Designing a nanobody against dinitrogenase iron-molybdenum cofactor biosynthesis protein

The target is dinitrogenase iron-molybdenum cofactor biosynthesis protein, or possibly one domain of it: MRIAVSATEADYNVAGVDPRFGRCSFFIIYDTETGEWSSFPNPAKDAVGGAAIKAVEFLKSKNVDVVVTGNLGPNATSSLTAAGIRAITGVTGKVLNAVKRAGE

The starting nanobody, numbered sequentially along its chain, is: EVQLVESGGGLVQPGGSLRLSCAASGYTISSFYLGWYRQAPGKGREFVAAISSSGTIYYADSVKGRFTISRDNSKNTVYLQMNSLRAEDTAVYYCAAYNFSAGGKDYWGQGTQVTVSS

A model of the two together, with the target as the first chain:
């Protein structure tokens, strides 16, 4: 299972959850099967429009199963559903703790 | 298929400088997010720097002010200028490329070793 967290910075050891989904600074991805962490600048952050849709396209391209984030709007919710990505919202605090929410 | 080849690694004293290059073949890099990652022994792969297709630049906090990423689309090459090197910068440095195309395939180079020791 591949879990993405919207993150404030790249280092998963210290990063906090970014409350924004579509315009978060980084996506940090944890693979529960390999135990590997990866960090990516969010390519949608600087989009003129459609940031939520572009963020979902990026997560789909990374084979993400679950995203953990703060807030979602209707466009992000619809796009995640269409992509088959489960969303866990209202999450704050450290990325290291946030990834555990995907088991809930 | 995109191929990425890193060069410019080596042994350097603390405070020294190195310039890494990553030459791409198979596709033009102008539409890619291009980045540098590094992996030290016993650690996971760590983000270092990236430059978007529009020229937006990202750095890990640990390298800000010391490292500079740039790209030369005419040479299909991305660079990492590393200044004020420290022992903790010792790692294998990987070049990576990403495009929004369907399937979202990541492309990775073979890595180049950077060793900072007195």
């Amino acid at each position: 299972m591949r879990i993405a967290v919207s993150a404030t910075e790249a280092d998963y050891n210290v990063a906090g959850v970014d409350p924004r989904f579509g315009r978060c600074s980084f996506f940090i991805i944890y693979d529960t099967e390999t135990g590997e962490w990866s960090s990516f600048p969010n390519p949608a952050k600087d989009a003129v429009g459609g940031a939520a849709i572009k963020a979902v396209e990026f997560l789909k391209s990374k084979n993400v199963d679950v995203v953990v984030t703060g807030n979602l709007g209707p466009n992000a919710t619809s796009s995640l559903t269409a992509a088959g990505i489960r969303a866990i919202t209202g999450v704050t605090g450290k990325v290291l703790n946030a990834v555990k929410r995907a088991g809930e | 298929e995109v191929q990425l080849v890193e060069s410019g690694g080596g042994l350097v004293q603390p405070g020294g400088s190195l310039r890494l290059s990553c030459a791409a073949s198979g596709y033009t890099i102008s539409s890619f997010y291009l980045g540098w990652y590094r992996q030290a022994p016993g650690k996971g792969r760590e983000f270092v720097a990236a430059i978007s297709s529009s020229g937006t630049i990202y750095y890990a906090d640990s390298v800000k002010g010391r490292f500079t990423i740039s790209r030369d689309n005419s040479k299909n090459t991305v660079y990492l200028q590393m200044n004020s090197l420290r022992a903790e910068d010792t790692a294998v440095y990987y070049c990576a490329a990403y495009n929004f195309s369907a399937g979202g395939k990541d492309y990775w180079g073979q890595g180049t070793q950077v060793t900072v020791s007195s």

All structures and binding effects described here are computed, and none has been measured.

The first mutant, Y33V/Y98M/D106Y, has far weaker predicted binding than the starting design, which serves as the reference. In the reference, Tyr33 of CDR1 rests on target Pro43 and hydrogen bonds to its backbone. In CDR3, Tyr98 lies against target Phe58 and Ser61, and Asp106 forms a salt bridge with target Lys62. The mutant cannot be placed reliably, and no single replacement can be blamed.

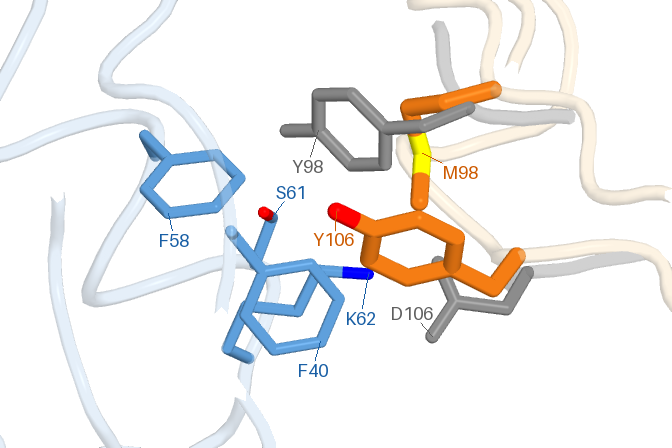
D106Y and Y98M laid onto the reference pose, with old side chains gray, new ones orange, and target Phe40, Phe58, Ser61 and Lys62 blue. Throughout, dashed lines are the polar contacts of just the one model drawn; only those that persist from model to model count as bonds in the text.

With Y33F alone, predicted binding is about unchanged, and the reference stays. Removing the hydroxyl ends the hydrogen bond to target Pro43, but the ring now touches Pro41 as well. Hydrogen bonds from binder Tyr37 to target Ser39 and from binder Tyr58 to target Asp46 also disappear. Added nonpolar contact may offset these losses.

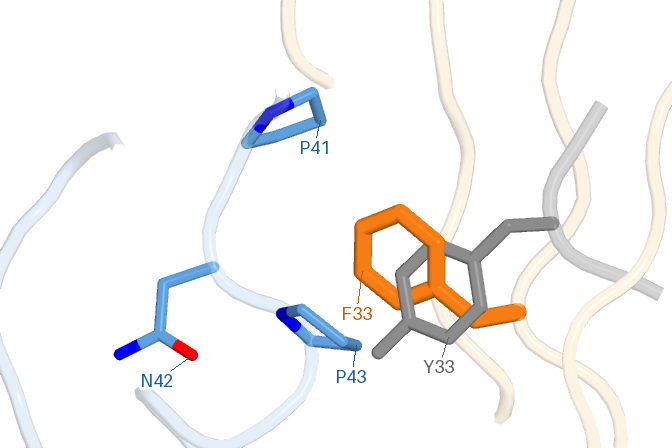
Y33F beside target Pro41, Asn42 and Pro43.

T56S/Y58A/D106A makes predicted binding much weaker. In the reference's CDR2, Thr56 and Tyr58 both hydrogen bond to target Asp46, and the tyrosine also covers target Pro41. Serine keeps a hydroxyl, but the alanines remove an aromatic ring and the charge facing target Lys62. No dependable complex emerges to show which loss matters.

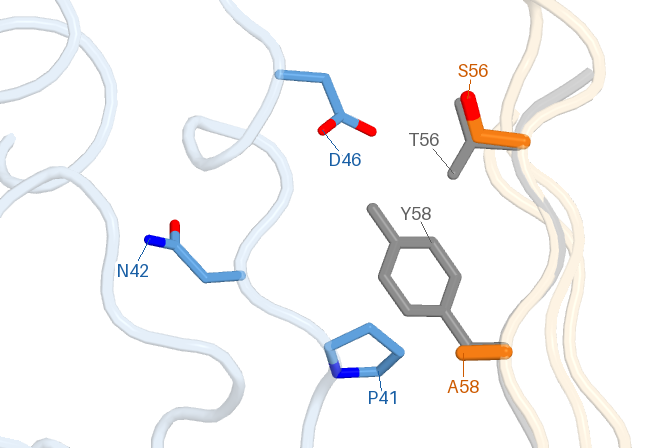
Y58A and T56S laid onto the reference pose near target Pro41, Asn42 and Asp46.

For Y58N/Y98T/G103L, predicted binding is also far weaker. Small polar residues replace the tyrosines that cover target Pro41 and Phe58, while leucine adds bulk where CDR3's Gly103 only grazes target Ser61. Lost aromatic surface is a plausible cause, though the mutant's placement is uncertain.

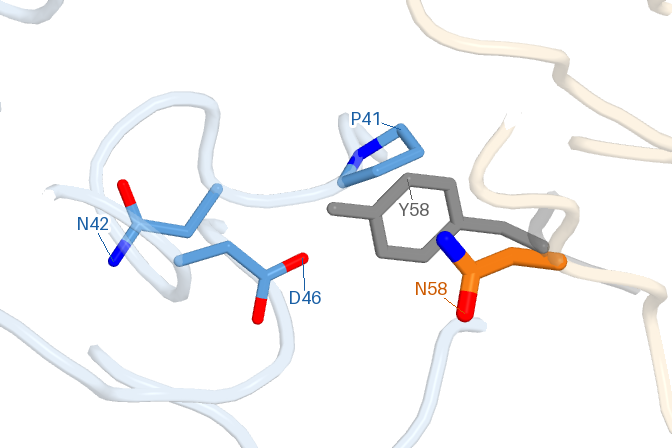
Y58N near target Pro41, Asn42 and Asp46.

The single replacement D106E gives weaker predicted binding. Glutamate keeps the charge that pairs with target Lys62 but is one methylene longer, and the complex is no longer modelled with confidence. Matching the charge appears not to be enough.

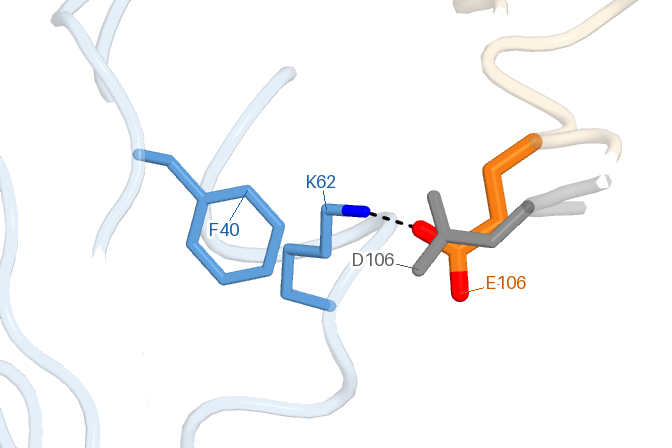
D106E near target Phe40 and Lys62.

S54V/K105R has stronger predicted binding and becomes the reference. Ser54 in CDR2 had no lasting contact, whereas valine leans against target Asp46, although binder Tyr58 loses its hydrogen bond to that residue. Neither lysine nor arginine at CDR3 position 105 engages the target steadily. The contacts point toward valine, but the replacements are not tested separately.

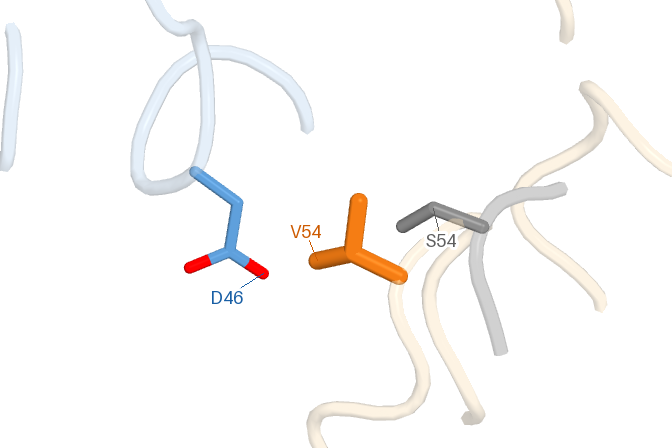
S54V beside target Asp46.

Predicted binding is far weaker for T56A/Y58R/D106F. Alanine cannot make Thr56's hydrogen bond to target Asp46, and phenylalanine cannot form the salt bridge to target Lys62. Arginine puts a flexible, charged chain where binder Tyr58 now lies across target Phe26, Pro41 and Lys45. That largely nonpolar patch probably suits a ring better, but there is no trustworthy structure to check.

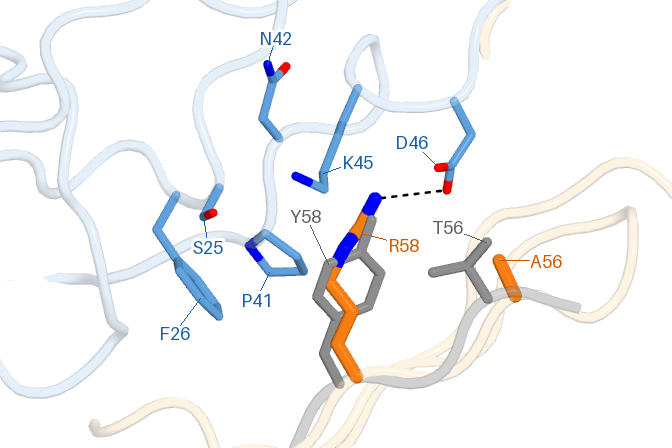
Y58R and T56A among target Ser25, Phe26, Pro41, Lys45 and Asp46.

Y33L yields much stronger predicted binding and is carried forward as the reference. Tyr33 touched target Pro43 and hydrogen bonded to its backbone and to target Asp46. Leucine gives up those bonds and sits against both Pro41 and Pro43. Phenylalanine reached the same prolines without a gain, albeit in an earlier background, so leucine's smaller, branched shape may be what fits.

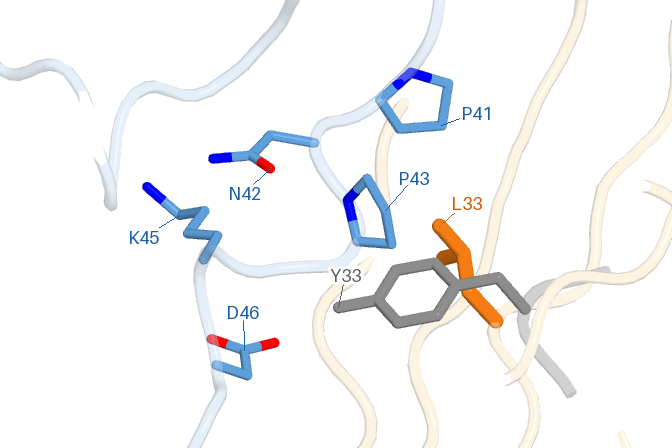
Y33L with target Pro41, Pro43, Lys45 and Asp46.

S31D/G104P leaves predicted binding essentially level and is not kept. Position 31 in CDR1 makes no steady contact as either residue. In CDR3, Gly104 brushed target Ser61, while proline meets target Glu57. Binder Phe100 loses its own contact with Glu57, so the changes may cancel.

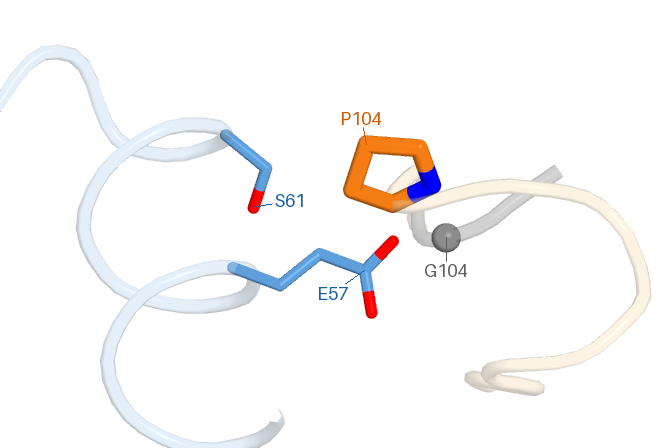
G104P near target Glu57 and Ser61.

With S52T/Y58L/F100Y, predicted binding becomes far weaker. In the reference, Ser52 of CDR2 hydrogen bonds to target Asp46, and Phe100 nestles among target Pro43, Ala44, Lys54 and Glu57. An added methyl or hydroxyl could crowd these sites, and leucine lacks the flat face of binder Tyr58. With no reliable pose, these remain conjectures.

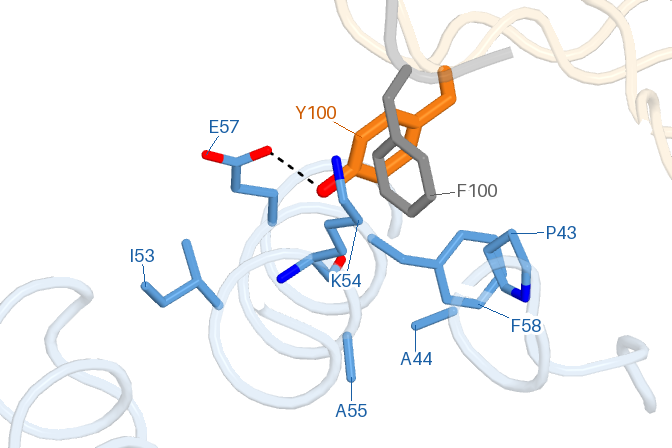
F100Y among target Pro43, Ala44, Lys54, Glu57 and Phe58.

S31D/N99S/G104P shows stronger predicted binding, and all three replacements enter the reference. Position 31 again stays free, and Pro104 only skims target Glu57 and Ser61. Since S31D/G104P was neutral, N99S makes the difference in this combination. Neither asparagine nor serine at 99 holds a target contact, so contacts do not explain the gain; an effect on CDR3's shape is possible.

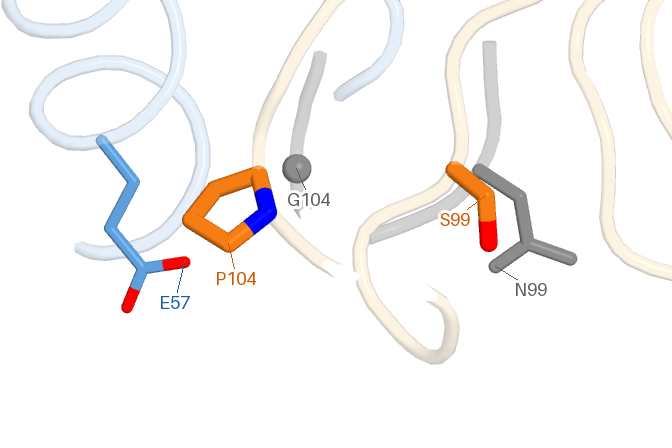
G104P and N99S near target Glu57.

L33E/Y58V/Y98W has much weaker predicted binding. Glutamate brings a charge to where leucine met the target's prolines, valine shortens the reach of binder position 58, and tryptophan enlarges a ring already set against target Pro43 and Phe58. Any of these could contribute, and the binding arrangement is left unresolved.

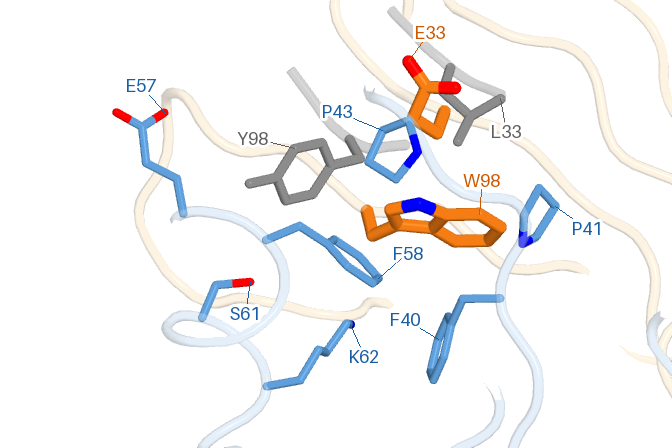
Y98W and L33E near target Phe40, Pro41, Pro43 and Phe58.

For Y98F/R105L/D106L, predicted binding hardly changes, so the reference stands. Phe98 keeps the tyrosine's contacts with target Pro43 and Phe58, suggesting the hydroxyl is dispensable. Leu105 loses arginine's faint touch on target Ser61. Leu106 exchanges the salt bridge for contact with target Phe40, which binder Tyr37 gives up, and binder Pro104 settles against target Glu57. The salt bridge can therefore be replaced, at least in this combination.

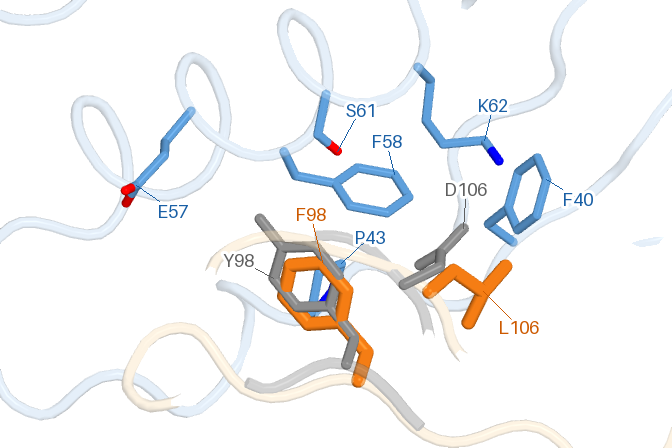
Y98F and D106L with target Phe40, Pro43, Phe58 and Lys62.

V54G/S101A/D106E results in weaker predicted binding. Glycine removes valine's contact with target Asp46, while CDR3 position 101 stays out of steady contact. Glu106 preserves the salt bridge to target Lys62, yet this replacement was unfavorable alone, so the decline cannot be assigned simply to losing valine.

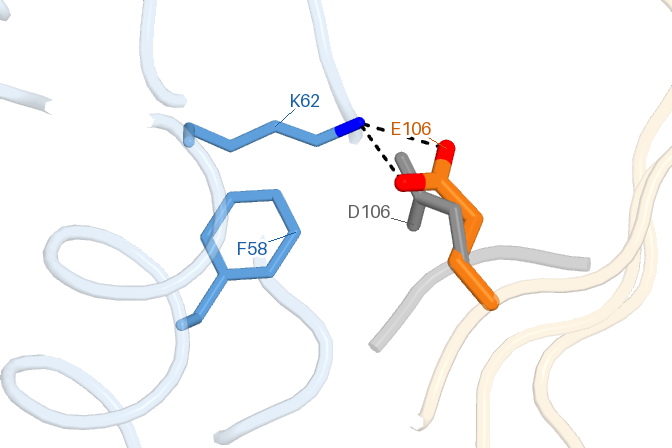
D106E beside target Phe58 and Lys62.

Predicted binding for L33Y/P104V is far weaker. Tyrosine restores the hydrogen bonds to target Pro43 and Asp46 but lacks leucine's contact with Pro41, and Val104 loses proline's light contacts. Binder Ala50, Tyr58 and Phe100 also part from target Pro41, Lys45 and Ala44, respectively. This mirrors the Y33L result and suggests that tyrosine hinders close seating, though P104V may contribute.

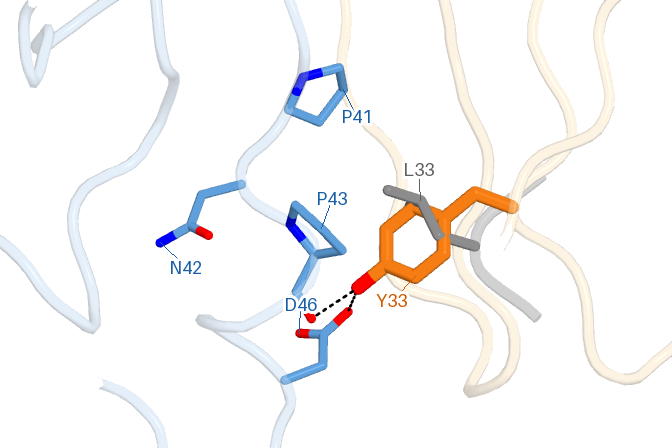
L33Y with target Pro41, Pro43 and Asp46.

T56S/F100M gives weaker predicted binding. Ser56 retains the hydrogen bond to target Asp46. Met100 reaches only target Pro43, whereas phenylalanine also met Ala44, Lys54 and Glu57. Losing the broad ring is the likelier cause, although it is not isolated.

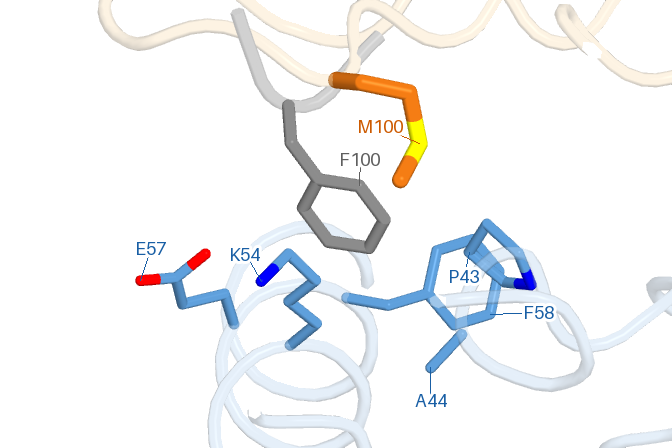
F100M among target Pro43, Ala44, Lys54, Glu57 and Phe58.

The best design overall carries S31D/Y33L/S54V/N99S/G104P/K105R. Its interface is modelled confidently, and its predicted binding is far stronger than that of the start: EVQLVESGGGLVQPGGSLRLSCAASGYTISDFLLGWYRQAPGKGREFVAAISSVGTIYYADSVKGRFTISRDNSKNTVYLQMNSLRAEDTAVYYCAAYSFSAGPRDYWGQGTQVTVSS

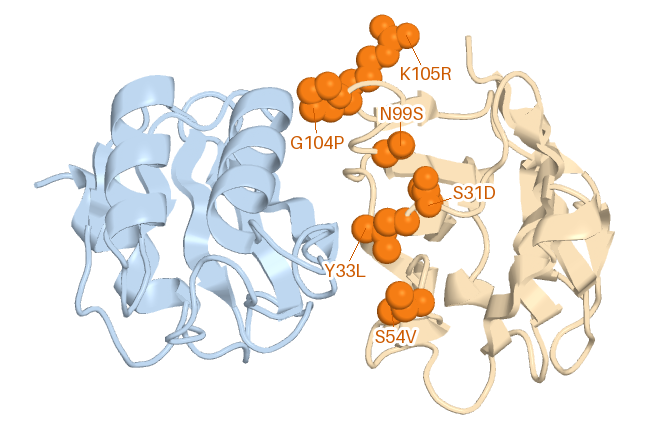
The whole final complex, with the target pale blue, the binder pale orange, and side chains that differ from the start as orange spheres.

The predictions favor a binder that closely covers the target's Pro41 and Pro43 loop with nonpolar side chains. The clearest preference is for leucine at binder position 33, even at the cost of tyrosine's hydrogen bonds. Around it, framework Phe47 and CDR2's Tyr58 cover target Phe26 and Pro41, tyrosine or phenylalanine at 98 meets target Pro43 and Phe58, and Phe100 spans from the loop to the helix bearing target Lys54 and Glu57.

Target Asp46 is served by small hydroxyl side chains at binder positions 52 and 56, with Val54 alongside. Opposite target Lys62, the predictions favor aspartate over glutamate at 106, with leucine tolerated in one combination. Serine at 99 is favored together with Asp31 and Pro104, for reasons the contacts do not reveal. The changes to avoid are a return to tyrosine at 33, glutamate at 106, and loss of the aromatic rings at 58, 98 or 100, though the evidence on those rings comes only from mutants with several replacements.